Side-chain swaps in a minibinder against a bacterial virulence factor domain

The target was a bacterial virulence factor domain-containing protein, possibly just one domain of it, and the starting design was a 94-residue minibinder.

Target: MQEFLARISQRRAASRSGRLRGSGILTRYQILYWKTVPAQVKVFPESGRPLTRLMPDRFQAEIDRMAMEQGLAGTDDYLNQWQWTAKLERSGNPAQVLEALIQELEAEWNSRSSE

Starting design: PEGETEEERIKRLEGIEENSKMIGELVKELLEVGSKEEVDIEKLKRLFINIAYYYLNLLEAARYDPELIKEARKMFKKVYVWFEDVKQEVEENQ

Modelled complex:
Amino acid sequence: MQEFLARISQRRAASRSGRLRGSGILTRYQILYWKTVPAQVKVFPESGRPLTRLMPDRFQAEIDRMAMEQGLAGTDDYLNQWQWTAKLERSGNPAQVLEALIQELEAEWNSRSSE
Amino acid sequence: PEGETEEERIKRLEGIEENSKMIGELVKELLEVGSKEEVDIEKLKRLFINIAYYYLNLLEAARYDPELIKEARKMFKKVYVWFEDVKQEVEENQ
């Protein structure tokens, strides 16, 4: 799990484009995973409360399927799979970042499912 | 549903009711524990684990009822968002 979260943070940092050349608003964010499945995105405006967005229902359906299949119901191991990434940065205002992250996570998920 | 006996159906429906009742009791307790000025984080975690257990059992019992599954997932998402918010708040005060 820790290796996966570190790899996600590294990929997100590496995939940022144009930051040094196309400077603008940067928004901090975190992604909540259960194992490798994204469940929630949190973005941090410069002021005010964080904004959160739950991933579409099919992501929770997969978490539930995996938890039942792996016998994790009622165990500490189930709880321990819920983990936030490190705080990361991305170009855009909070609403733009939130929408872009959701779309990217959905596309990555669809890519994994279409094997 | 196909292949299900009447006896199996009755037990499955009883499971829906029992698991829903347990979730309701545990969520009430979770909210009480998490709303205190000093949060017992270990108790909060145990309650969440138990809620998740009954939630997953509810999904299995409701497997022929897609609308109930949707409602159960919606409820559980609210619970873990709240639980994670409380956890983060406790960690920030440490």

The binder sat on the target through its second and third helices. On the second, Phe48, Ile49, Ala52, Tyr53 and Leu56 covered the target's stretch from Ala73 to Leu79, while Tyr55 and Leu59 met target Asp64. On the third, Arg73 and Lys77 paired with target aspartates, and the residues from Tyr80 to Gln88 reached across the target's strands.

All structures, and all verdicts on whether binding rose, fell or held, came from computation rather than measurement. Each trial made one or two swaps in the parent, meaning the best design up to that point, and was compared with it.

Trial 1. Asparagine in place of Phe48 greatly reduced predicted affinity. The ring had rested on target Tyr78, Leu79 and Trp82, whereas asparagine only grazed Leu79, and the binder shifted. A small polar amide was presumably poor cover for this hydrophobic patch.

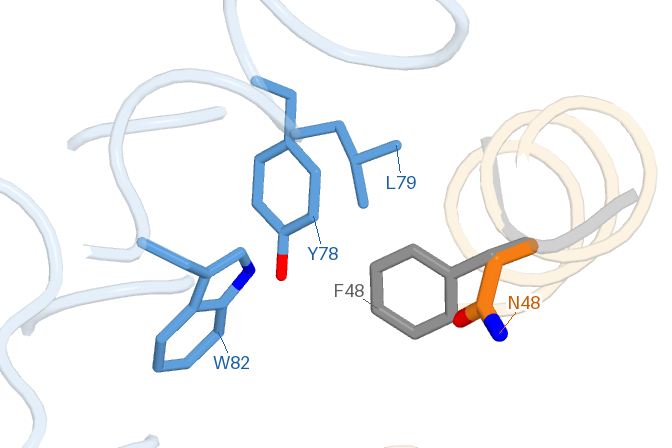
Asparagine in place of Phe48 near target Tyr78, Leu79 and Trp82, with the old side chain gray, the new one orange and target residues blue. Dashes in these pictures mark polar contacts in a single prediction; the description keeps to bonds found in a majority of the models.

Trial 2. With isoleucine in place of Arg73, the variant was predicted to bind far less strongly. Arginine had formed salt bridges with target Asp57 and Asp64 and lain against Gln60 and Ala61. The variant could not be placed reliably on the target, leaving no new contacts to inspect.

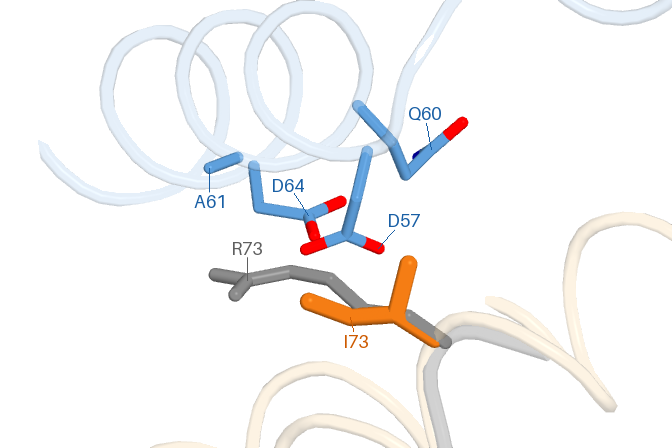
Isoleucine in place of Arg73, overlaid on the parent's pose, with target Asp57, Gln60, Ala61 and Asp64.

Trial 3. For serine in place of Arg73, computed affinity was similar to the parent's. Serine formed neither salt bridge and only brushed target Gln60, so those charge pairs looked dispensable. Isoleucine's problem may instead have been a branched, hydrophobic side chain facing a polar surface.

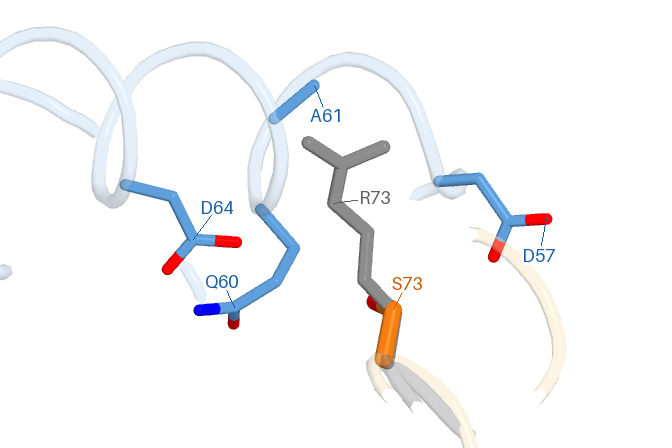
Serine in place of Arg73, with target Asp57, Gln60, Ala61 and Asp64.

Trial 4. Carrying aspartate in place of Tyr53 and phenylalanine in place of Leu56, the design was predicted to be a much weaker binder. Aspartate kept contact with target Gly74 but lost Ala73. Phenylalanine added target Ala67 and Tyr78 to leucine's neighbors. Lost ring packing or crowding could have been responsible, but the swaps were not tested separately.

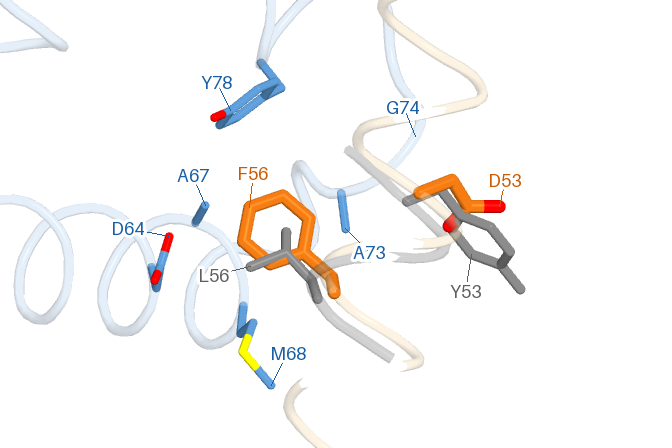
Aspartate in place of Tyr53 and phenylalanine in place of Leu56, with target Ala67, Ala73, Gly74 and Tyr78.

Trial 5. Valine in place of Phe48, with histidine in place of Phe76, sharply reduced predicted affinity. Valine scarcely reached target Leu79, and histidine only skimmed target Gln60 and Tyr78, where Phe76 had packed against the latter. This fitted a need for a large ring at 48, although histidine may have contributed.

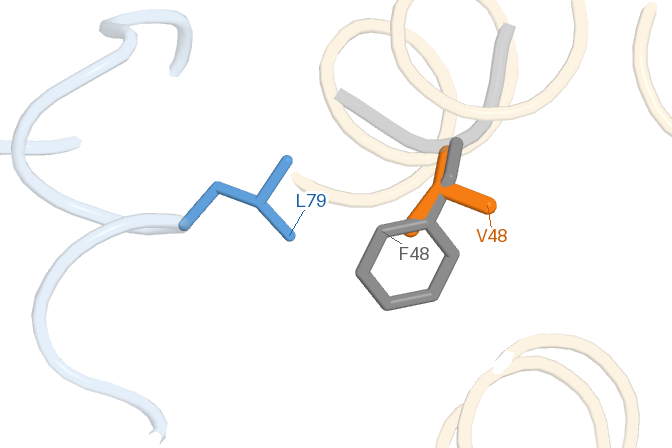
Valine in place of Phe48 beside target Leu79, with the parent overlaid on the new pose.

Trial 6. The variant with valine in place of Lys77 was expected to bind about as strongly as the parent. Valine still lay against target Leu54 and Gln60, though both it and binder Arg73 lacked a salt bridge to target Asp57. Lysine's hydrocarbon stem may have mattered more than its charge. As with other ties, the parent was retained.

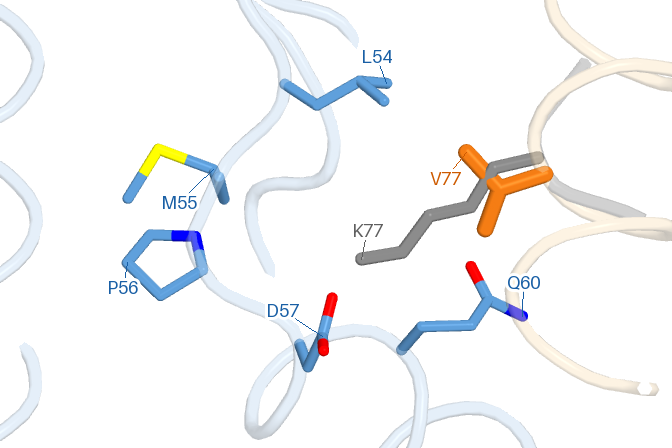
Valine in place of Lys77, with target Leu54, Asp57 and Gln60.

Trial 7. For tryptophan in place of Tyr53 and glycine in place of Lys77, computed affinity was far lower. Tryptophan kept tyrosine's contacts with target Ala73 and Gly74, while glycine retained only a faint touch on target Leu54. Glycine offers no side chain and tends to destabilize helices, making it a plausible cause, though the bulkier tryptophan could not be excluded.

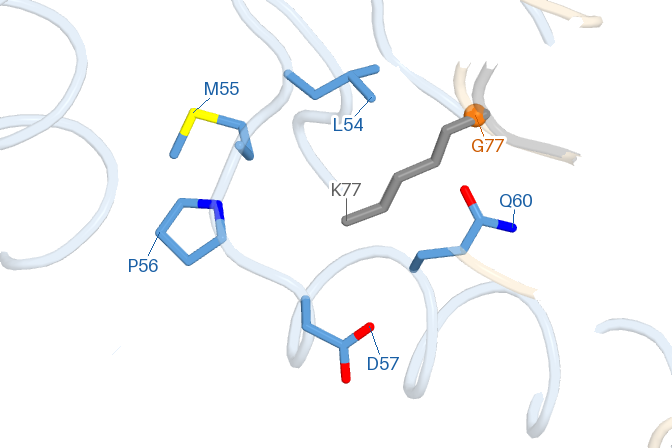
Glycine in place of Lys77, with target Leu54, Asp57 and Gln60.

Trial 8. With glutamate in place of both Val81 and Gln88, the design was predicted to be a weaker binder. Glu81 stayed against target Leu54 and hydrogen-bonded to target Thr52, and Glu88 turned a hydrogen bond with target Lys42 into a salt bridge. Binder Arg73 lost its bridge to target Asp57. The new polar contacts perhaps failed to repay the cost of stripping water from two carboxylates.

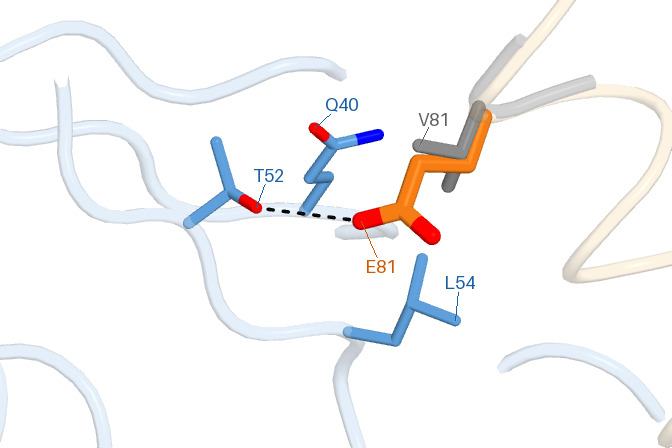
Glutamate in place of Val81, with target Gln40, Thr52 and Leu54.

Trial 9. Aspartate in place of Glu84 enhanced predicted affinity, and this variant became the parent. The shorter acid kept the hydrogen bond to target Trp84 but left target Leu32. Binder Tyr80 lost contacts with target Leu54 and Gln60, and binder Asp85 lost its bridge to target Lys42. These losses did not explain the gain.

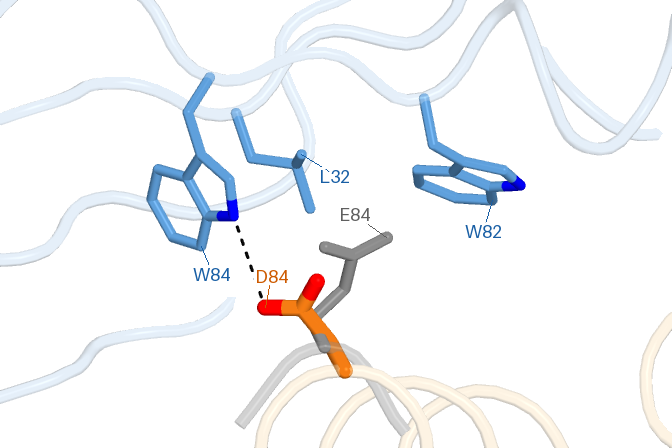
Aspartate in place of Glu84, with target Leu32, Trp82 and Trp84.

Trial 10. The variant with tyrosine in place of Phe48 and arginine in place of Tyr80 was predicted to bind more strongly, and both swaps were carried forward. Tyr48 kept a ring on target Leu79 but no longer met Tyr78. Arg80 gave up target Leu32, stayed against Trp82, and hydrogen-bonded to Gln40, Gln60 and the backbone of Ala39. Arginine's reach and multiple donors plausibly suited that site, though neither swap could be credited alone.

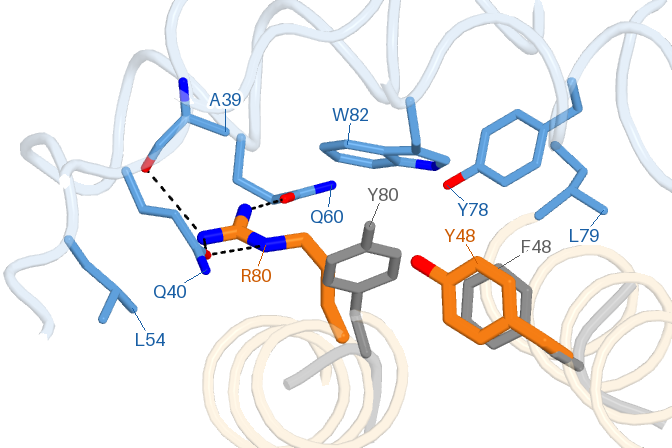
Tyrosine in place of Phe48 and arginine in place of Tyr80, with target Ala39, Gln40, Gln60, Leu79 and Trp82.

Trial 11. For isoleucine in place of Tyr55 and aspartate in place of Leu59, computed affinity was much lower. No dependable pose emerged. Both original residues had packed against target Asp64, with tyrosine also hydrogen-bonding to it. Removing that donor and putting a like charge nearby could each have hurt.

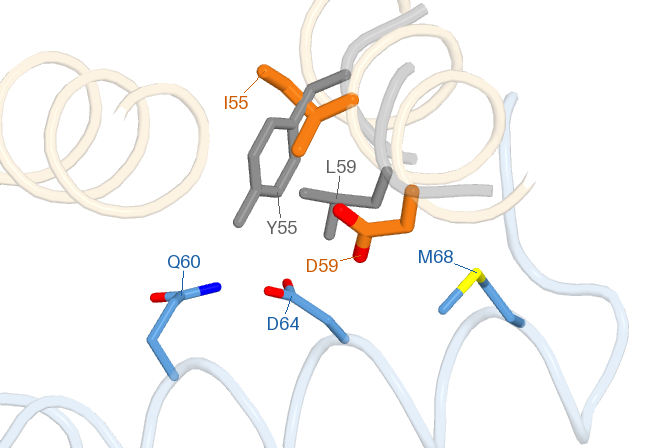
Isoleucine in place of Tyr55 and aspartate in place of Leu59, overlaid on the parent's pose, with target Gln60, Asp64 and Met68.

Trial 12. Carrying aspartate in place of Arg80, the design was predicted to be a weaker binder than the parent. Aspartate made none of arginine's hydrogen bonds and only grazed target Gln60 and Trp82. Binder Tyr48 gained contacts with target Tyr78 and Trp82, evidently without compensating. Position 80 seemed to need more reach than a short acid offered.

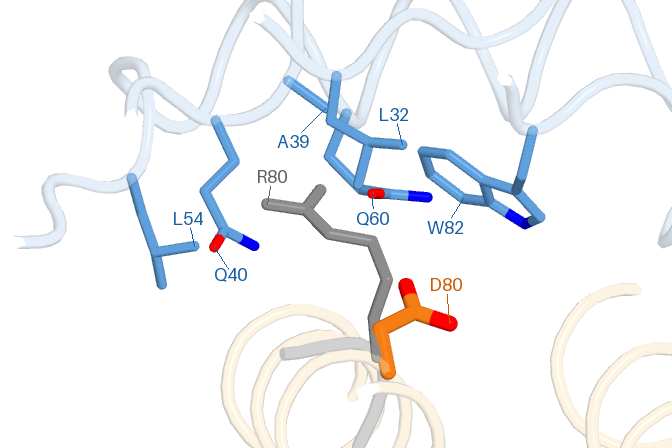
Aspartate in place of Arg80, with target Ala39, Gln40, Gln60 and Trp82.

Trial 13. Phenylalanine in place of Ile49, with proline in place of Tyr53, greatly reduced predicted affinity. Isoleucine had touched target Gly74, Thr75, Asp76 and Leu79, but phenylalanine kept only Leu79, and proline lost target Ala73. The binder moved, taking its Lys45 and Tyr48 off target Leu79. Either an oversized ring or proline's disruption of the helix might have displaced it.

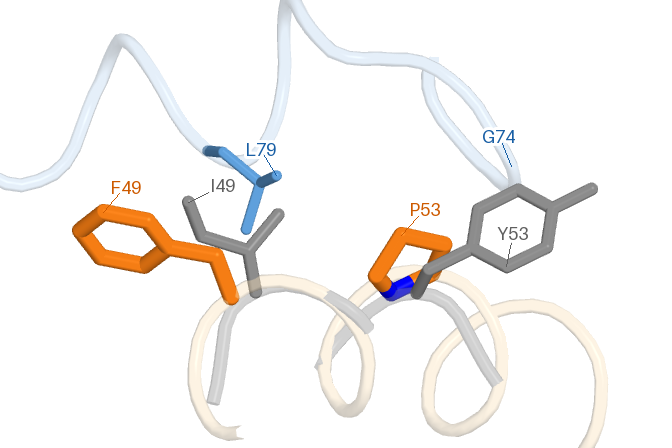
Phenylalanine in place of Ile49 and proline in place of Tyr53 near target Gly74 and Leu79, with the parent overlaid on the new pose.

Trial 14. The variant with valine in place of Ile49 was expected to bind about as strongly as the parent. Valine lost target Asp76 but still covered Gly74, Thr75 and Leu79. A compact, branched hydrocarbon apparently sufficed against this loop.

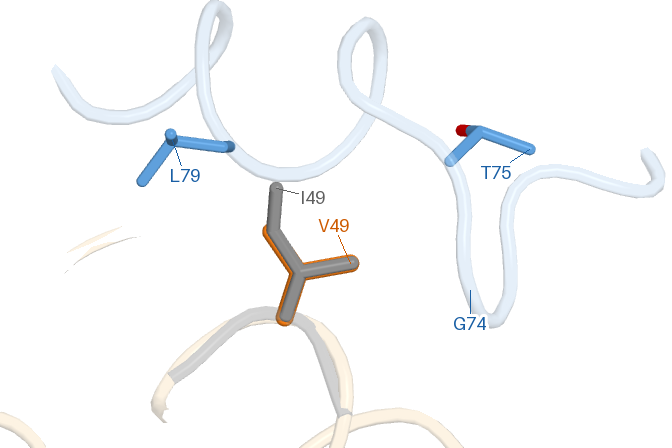
Valine in place of Ile49 near target Gly74, Thr75 and Leu79, with the parent overlaid on the new pose.

Trial 15. For histidine in place of Ile49, computed affinity was far lower. Histidine touched the same target residues as valine and even hydrogen-bonded to the Gly74 backbone, but binder Lys45 and Phe83 lost target Leu79. A flat, polar ring probably fitted poorly here and disturbed the neighboring packing.

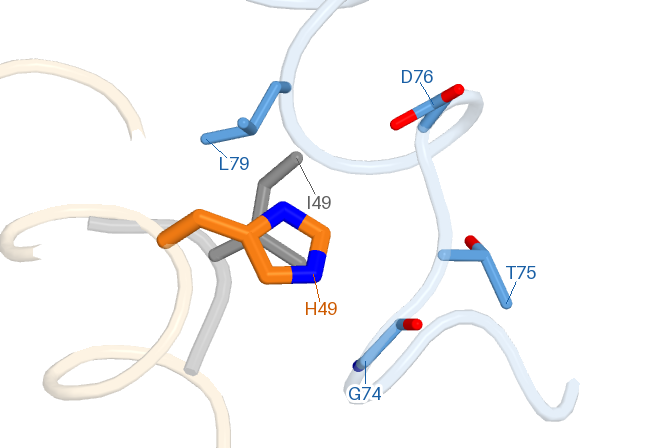
Histidine in place of Ile49, with target Gly74, Thr75, Asp76 and Leu79.

Trial 16. With lysine in place of Arg73 and methionine in place of Arg80, the design was predicted to be a much weaker binder. Its placement on the target was unreliable. Methionine could not have supplied Arg80's hydrogen bonds, and serine had earlier been tolerated at 73. That cast suspicion on methionine, but lysine was never tested alone.

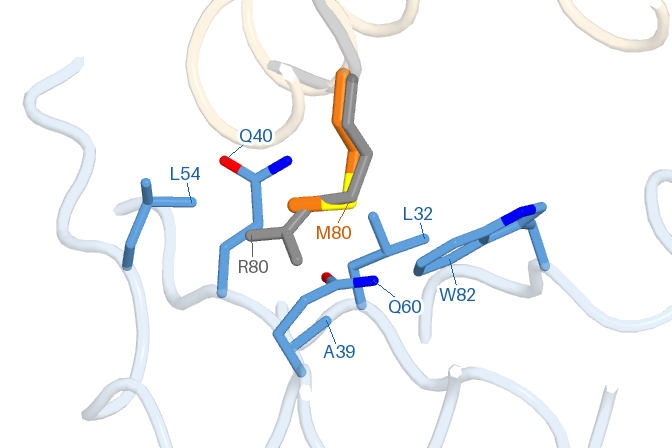
Methionine in place of Arg80, with target Ala39, Gln40, Gln60 and Trp82.

Trial 17. Threonine in place of Gln88 was roughly neutral for predicted affinity. Glutamine had hydrogen-bonded to target Gln30 and Lys42 and lain against Trp84, whereas threonine made no lasting contact. Binder Asp84 picked up contacts with target Trp84, possibly offsetting the loss.

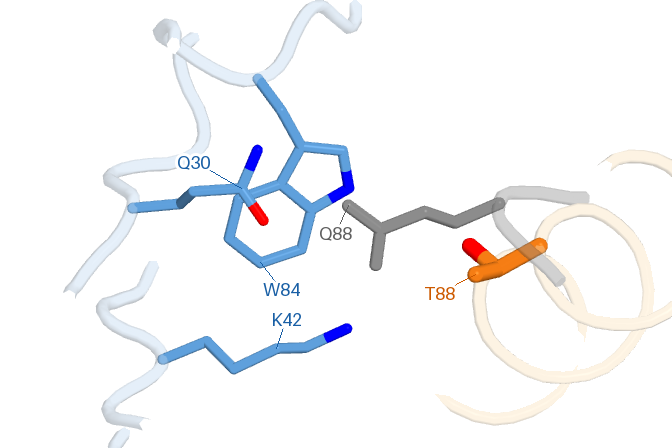
Threonine in place of Gln88, with target Gln30, Lys42 and Trp84.

Trial 18. The variant with glutamate in place of Asp85 was expected to bind about as well as the parent. The longer acid lost the salt bridge to target Lys42 and found no stable partner, while binder Asp84 again engaged target Trp84. The bridge seemed to contribute little, as is common where water competes for the charges.

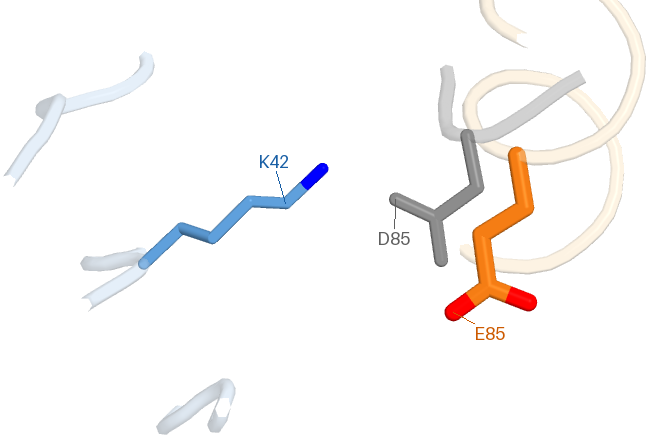
Glutamate in place of Asp85, with target Lys42.

Trial 19. For leucine in place of Ala52, computed affinity was lower. Leucine met target Tyr78 just as alanine had and gained no new partner, while binder Gln88 lost target Gln30 and Trp84. There may have been little room for more than a methyl group, although the contacts did not establish crowding.

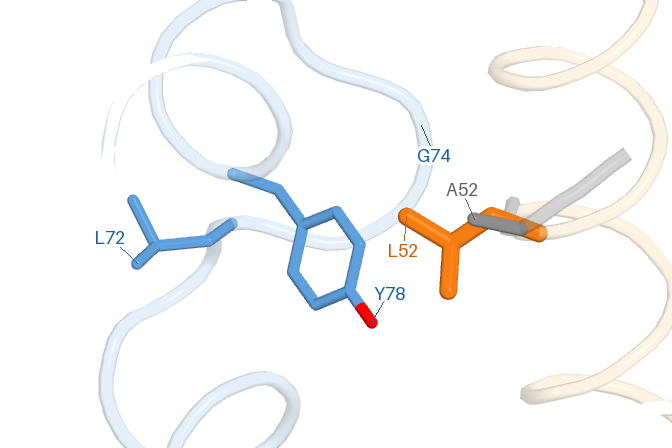
Leucine in place of Ala52, with target Leu72, Gly74 and Tyr78.

The best design overall came from trial 10, carrying tyrosine in place of Phe48, arginine in place of Tyr80 and aspartate in place of Glu84. It was predicted to bind more strongly than the starting design, and its interface was modelled with confidence.

Final design: PEGETEEERIKRLEGIEENSKMIGELVKELLEVGSKEEVDIEKLKRLYINIAYYYLNLLEAARYDPELIKEARKMFKKVRVWFDDVKQEVEENQ

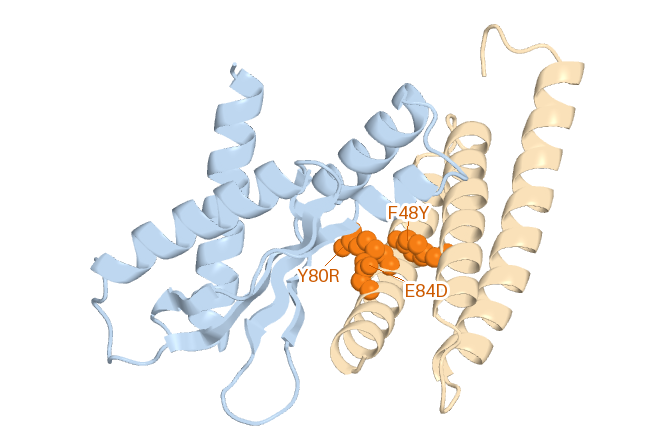
The final complex, with the target pale blue, the binder pale orange and side chains that differ from the start as orange spheres.

For this target, the predictions favored close packing from the binder's second helix around target Leu79 and the loop before it. That meant an aromatic ring at 48, isoleucine or valine at 49, and alanine rather than leucine at 52. They also favored keeping Tyr53, Tyr55, Leu56 and Leu59, though these were changed only in paired swaps.

On the third helix, the predictions favored aspartate over glutamate at 84 and, alongside Tyr48, arginine at 80, within reach of target Ala39, Gln40 and Gln60. Lysine or valine served at 77 against target Leu54. Individual polar contacts from 73, 77, 85 and 88 appeared expendable.

The clearest things to avoid, according to the predictions, were asparagine at 48, histidine at 49, isoleucine at 73 and aspartate at 80. Paired swaps also counseled against proline or glycine within these helices, an acid facing target Asp64, and glutamates at both 81 and 88.